Researcher: The target is human ubiquitin-conjugating enzyme E2 D4: MALKRIQKELTDLQRDPPAQCSAGPVGDDLFHWQATIMGPNDSPYQGGVFFLTIHFPTDYPFKPPKVAFTTKIYHPNINSNGSICLDILRSQWSPALTVSKVLLSICSLLCDPNPDDPLVPEIAHTYKADREKYNRLAREWTQKYAM

The starting nanobody, numbered sequentially along its chain, is: DVQLVESGGGLVQPGGSLRLSCAASGFTSSIDYMSWFRQAPGKEREFIGAIDWRDGRTYYADSEKGRFTISRDNSKNTLYLQMNSLRPEDTAVYYCAAITDRYGSDYLLFDYWGQGTLVTVSS

Modeller: All structures and changes in binding here are computed, not measured.

Researcher: How does Leu108Glu, in the binder's CDR3, rank against the starting design?

Modeller: Level with it in predicted binding. Neither the hydrophobic leucine nor the charged glutamate gives a reliable placement on the target, so there are no contacts to compare. The starting design remains the incumbent.

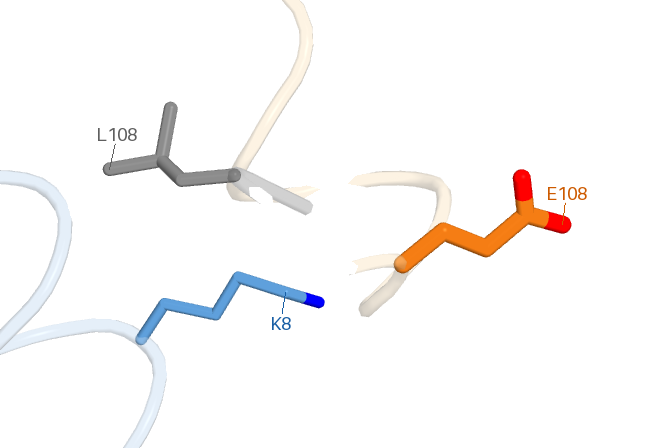
Leu108Glu beside target Lys8, with the old binder overlaid on the new pose, the old side chain gray, the new one orange and target residues blue. Throughout, dashed lines are the polar contacts of just the one model drawn; some don't hold up in repeat predictions, and the text doesn't count them.

Researcher: What is the verdict on Arg102Glu, also in CDR3?

Modeller: Neutral, by prediction. The charge reverses, but the docking stays uncertain, and arginine is retained.

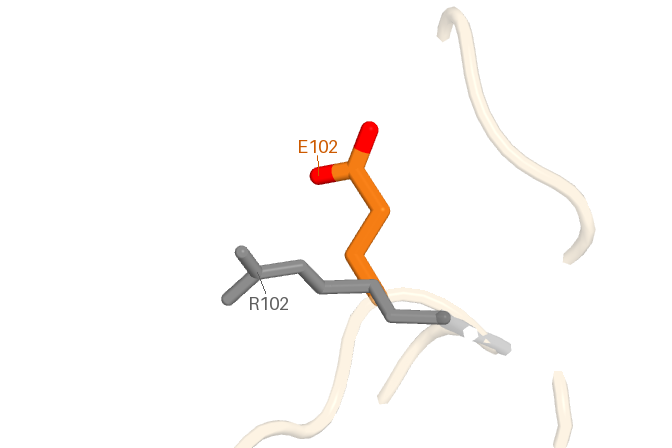
Arg102Glu, with the old binder overlaid on the new pose and no target residue near enough to draw.

Researcher: Does Tyr59Arg, in CDR2, make a better binder?

Modeller: No, it is predicted to make a worse one. An aromatic ring gives way to a flexible, positive side chain, but neither version docks clearly enough to show why that hurts.

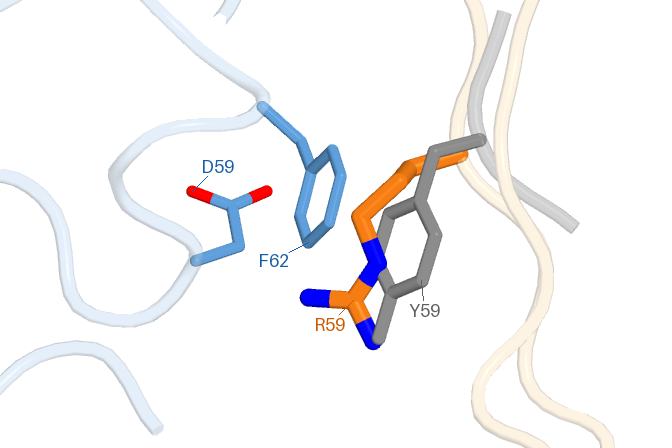
Tyr59Arg beside target Asp59 and Phe62.

Researcher: Where does the CDR2 mutant Ala50Ile rank?

Modeller: Below the incumbent in modelled binding. There may be too little room for a branched side chain, though without a dependable pose for either design that is a guess.

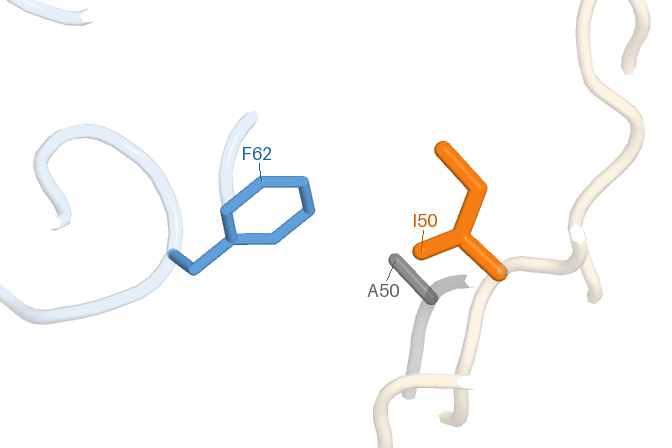
Ala50Ile beside target Phe62.

Researcher: And the verdict on Tyr33Phe, in CDR1?

Modeller: It is computed to be neutral. Removing the hydroxyl while keeping the ring leaves the binding mode unresolved, and the starting design stands.

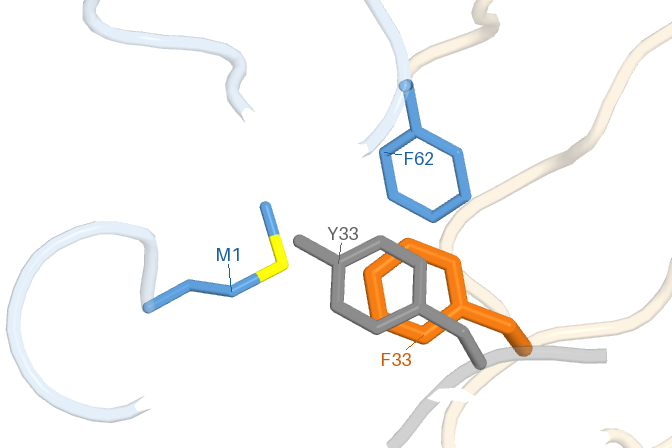
Tyr33Phe beside target Met1 and Phe62.

Researcher: Does Leu109Gln, in CDR3, improve the binder?

Modeller: Yes, predicted binding improves, and the nanobody now takes a definite pose. The glutamine only grazes target Ala96 and Lys101. A neutral amide might suit that partly polar spot, but such faint contact does not explain the gain. This mutant becomes the incumbent.

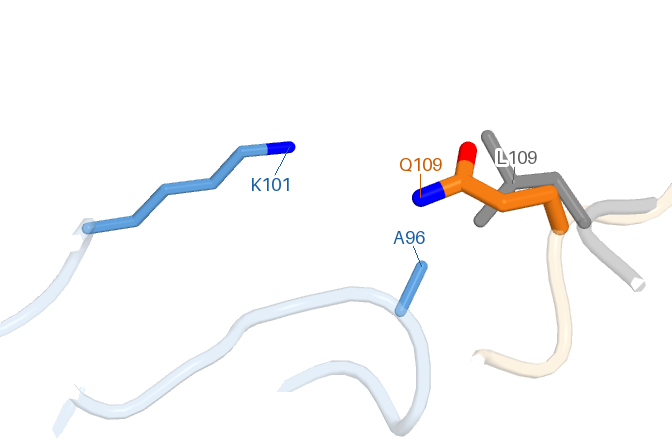
Leu109Gln beside target Ala96 and Lys101, with the old binder overlaid on the new pose.

Researcher: How does Phe110Tyr, next along CDR3, compare with that incumbent?

Modeller: It ranks lower in the predictions. The phenylalanine has no consistent target contact, while the tyrosine brushes target Phe62 and Pro95. Binder Tyr59 and Ser63 gain contact with target Met1 and Ser91 respectively, but the binder's framework Phe47 comes off target Phe62. The added hydroxyl may disturb the fit around that hydrophobic patch. Phenylalanine stays.

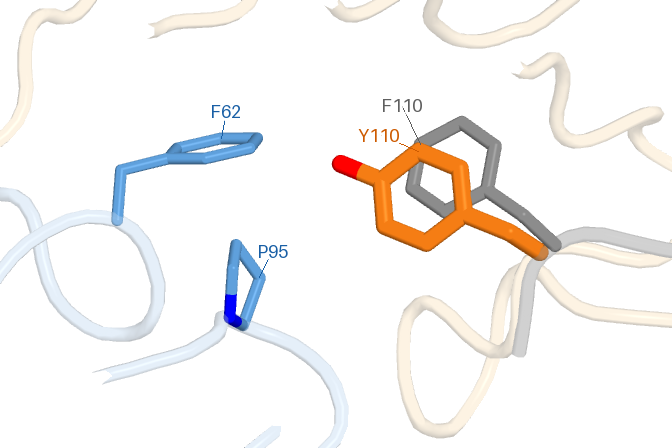
Phe110Tyr beside target Phe62 and Pro95.

Researcher: What is the verdict on Tyr59Leu, in CDR2?

Modeller: Strongly detrimental to predicted binding. In the incumbent, this tyrosine rests against target Phe62, and with leucine the nanobody has no convincing placement. Hydrophobicity alone seems insufficient, perhaps because leucine lacks the reach and flat face that tyrosine offers another ring.

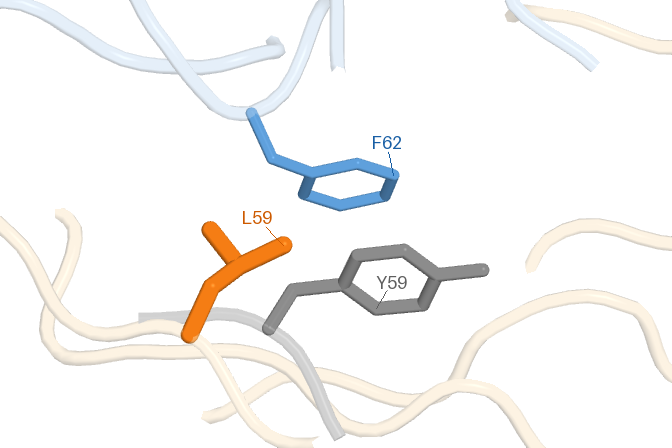
Tyr59Leu beside target Phe62.

Researcher: Is the CDR3 mutant Tyr107His a better binder?

Modeller: No, it is predicted to be far worse. The tyrosine lies against Arg5, Lys8, Glu9 and Asp12 on a target helix, plus Thr98 in a target loop. It also hydrogen-bonds to target Asp12 and the backbone of target Lys8. With histidine, the pose becomes uncertain. The smaller ring probably cannot both fill this site and reach those partners.

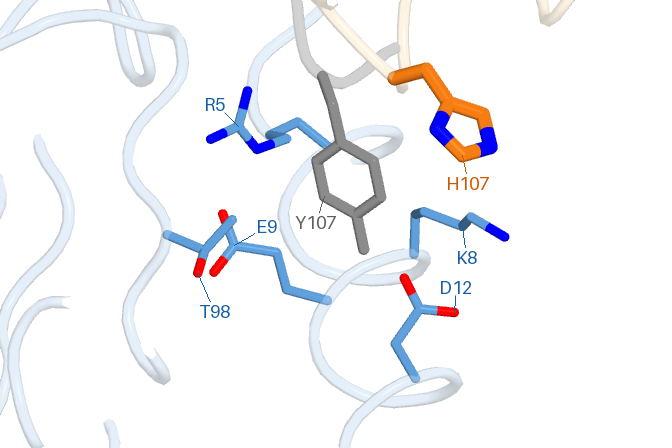
Tyr107His among target Arg5, Lys8, Glu9, Asp12 and Thr98.

Researcher: Where does Leu108Met, in CDR3, rank?

Modeller: Above the incumbent in computed binding. Leucine sits against target Pro61, Phe62 and Pro95, while methionine keeps Phe62 and Pro95. No new partner accounts for the improvement, although a flexible, unbranched chain may mould better to those nonpolar rings. The replacement is carried forward with Leu109Gln.

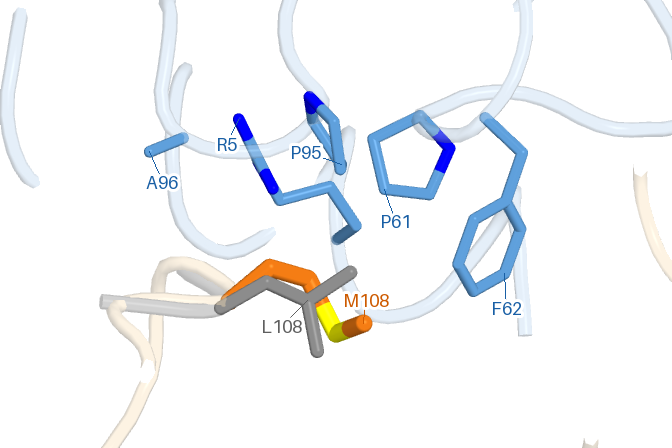
Leu108Met among target Arg5, Pro61, Phe62, Pro95 and Ala96.

Researcher: And the verdict on Tyr107Lys, in the same loop?

Modeller: Severely detrimental, by prediction. The tyrosine's packing and hydrogen bonds along the target helix give way to an unresolved pose. Lysine could in principle pair with target Glu9 or Asp12, but target Arg5 and Lys8 are also close. Together with the histidine result, this suggests that the site needs tyrosine's size and hydrogen-bond geometry.

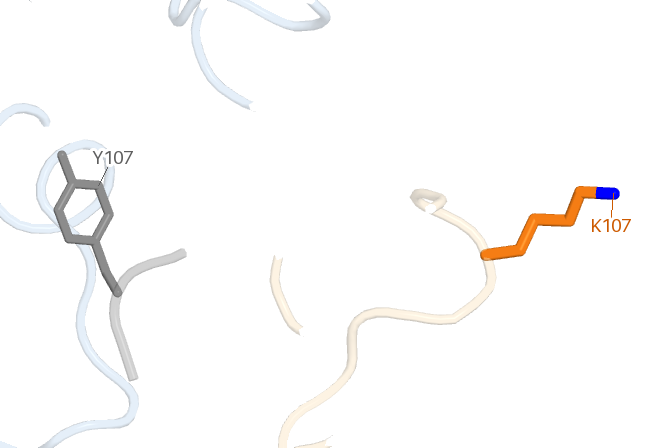
Tyr107Lys, with the old binder overlaid on the new pose and no target residue near enough to draw.

Researcher: Does Gly104Ser, in CDR3, make a better binder?

Modeller: No, predicted binding is about the same. Neither residue engages the target consistently. Elsewhere, binder Asp106 gains a salt bridge to target Lys4, while binder Tyr33 loses contact with target Met1. Those shifts may offset each other, and glycine stays.

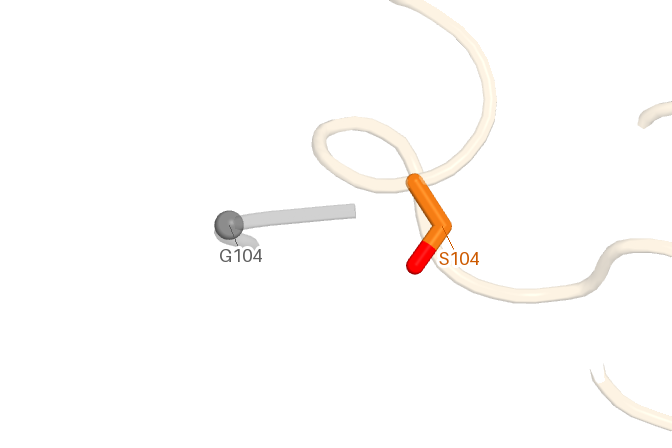
Gly104Ser, with the old binder overlaid on the new pose and no target residue within drawing range.

Researcher: How does Gln109Asp, in CDR3, rank against the incumbent?

Modeller: Far below it in modelled binding. Glutamine skims target Ala96 and Lys101, whereas aspartate skims only Ala96, forming no salt bridge with the lysine. Binder Phe47 moves from target Phe62 to Ser94, and binder Asp62 loses its packing against target Lys63. At target Met1, binder Tyr103 takes over from Tyr33 and adds a hydrogen bond to the backbone. A short, charged side chain may be costly to shield from water here, unsettling the wider interface.

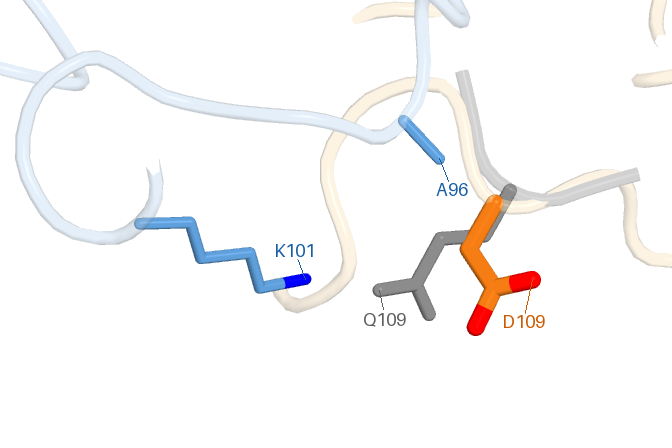
Gln109Asp beside target Ala96 and Lys101.

Researcher: What is the verdict on Tyr59Gln, in CDR2?

Modeller: It is predicted to be highly detrimental. Tyrosine leans on target Phe62, while the glutamine mutant has no trustworthy pose. Charged, aliphatic and neutral polar replacements all fall short here, which points to the aromatic ring, though none separates its role from the hydroxyl's.

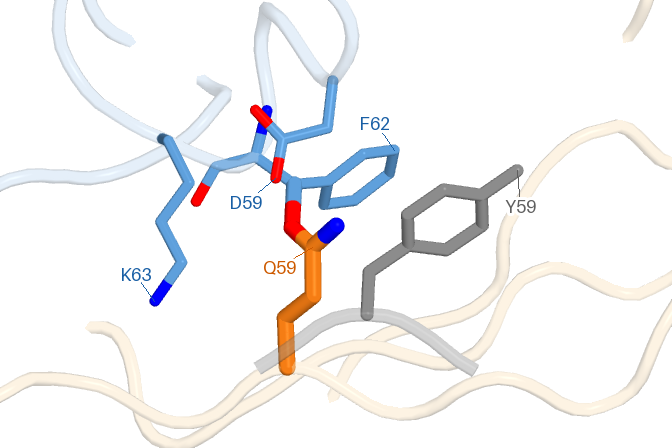
Tyr59Gln beside target Asp59, Phe62 and Lys63.

Researcher: Does Arg102Glu help now that CDR3 carries Met108 and Gln109?

Modeller: No, expected binding is essentially unchanged. Neither side chain holds a lasting contact with the target, which may be why either charge is tolerated. Binder Asp106 gains a salt bridge to target Lys4, and binder Phe47 trades target Phe62 for Ser94, with no net benefit. The incumbent keeps arginine.

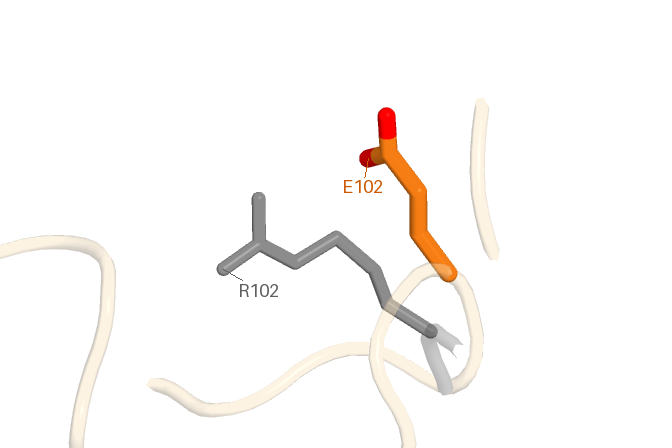
Arg102Glu, with no target residue near enough to draw.

Researcher: Where does the CDR1 mutant Tyr33Ile rank?

Modeller: Above the incumbent in predicted binding, so it takes over. Tyrosine presses against target Met1 and Phe62, whereas isoleucine only grazes Phe62. Meanwhile, binder Tyr103 gains packing against target Lys4, and binder Met108 against target Pro61. Binder Tyr107 loses its packing against target Asp12 but keeps the hydrogen bond. Removing the bulky ring may let CDR3 settle better. That would fit the neutral result for phenylalanine, although that comes from the starting background.

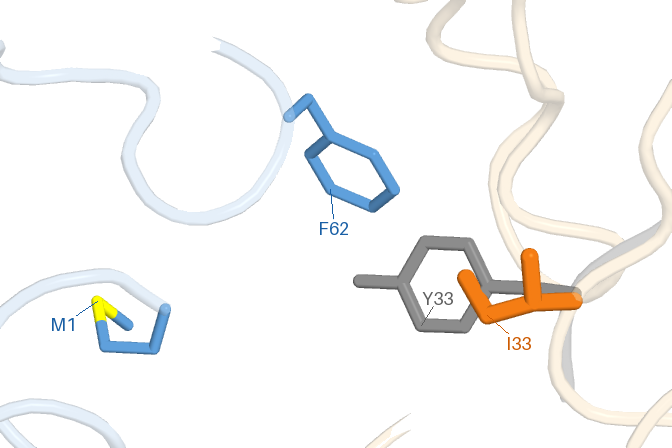
Tyr33Ile beside target Met1 and Phe62.

Researcher: What is the verdict on Gln109Leu, which restores the original CDR3 residue?

Modeller: Neutral, as modelled. Both side chains now sit against target Ala96. With leucine, binder Tyr59 gains contact with target Met1, and binder Tyr103 with target Met1 and Arg5, to no clear advantage. Glutamine stays, but its earlier benefit apparently depends on the surrounding sequence.

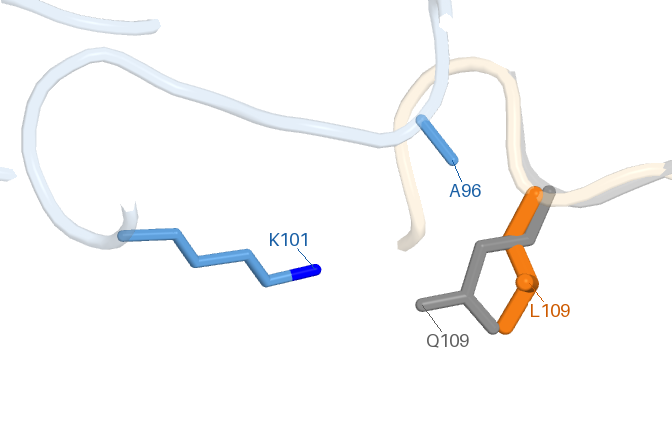
Gln109Leu beside target Ala96 and Lys101.

Researcher: Which design is best overall?

Modeller: The Tyr33Ile/Leu108Met/Leu109Gln mutant, which is predicted to bind far better than the start, with moderate confidence in its interface. Its sequence is: DVQLVESGGGLVQPGGSLRLSCAASGFTSSIDIMSWFRQAPGKEREFIGAIDWRDGRTYYADSEKGRFTISRDNSKNTLYLQMNSLRPEDTAVYYCAAITDRYGSDYMQFDYWGQGTLVTVSS

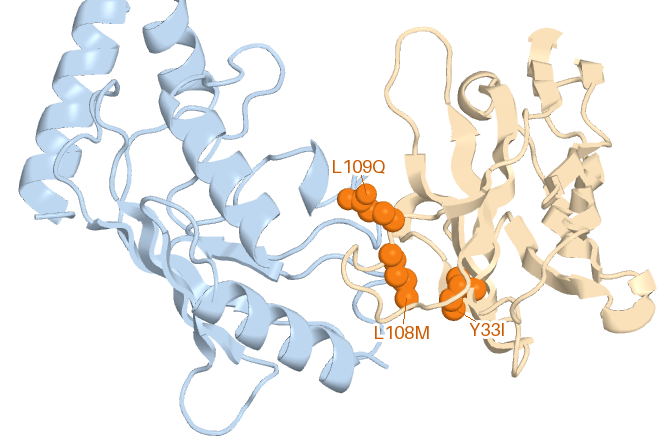
The final complex, with the target pale blue, the binder pale orange and the Tyr33Ile/Leu108Met/Leu109Gln side chains as orange spheres.

Researcher: What does this target want from a binder?

Modeller: The predictions favor covering two neighbouring surfaces. On the target helix bearing Arg5, Lys8, Glu9 and Asp12, they favor tyrosine at binder position 107, supplying both a broad ring and a hydrogen bond to Asp12. Binder Tyr103 adds packing against target Lys4 and a hydrogen bond to the backbone of target Met1.

On the target loops around Pro61, Phe62 and Pro95, they favor aromatic and nonpolar side chains. Binder Phe47, Tyr59, the small Ala50 and the flexible Met108 all gather around target Phe62. Alongside, binder Asp62 forms a salt bridge with target Lys63. Isoleucine is preferred to tyrosine at binder position 33, and an uncharged glutamine or leucine suits position 109, against target Ala96.

Within the binder, the predictions argue against giving up Tyr59 or Tyr107, enlarging Ala50 to isoleucine, adding a hydroxyl to Phe110 or placing aspartate at 109. The replacements at 102 and 104, which have no consistent partner on the target, make little difference to predicted binding.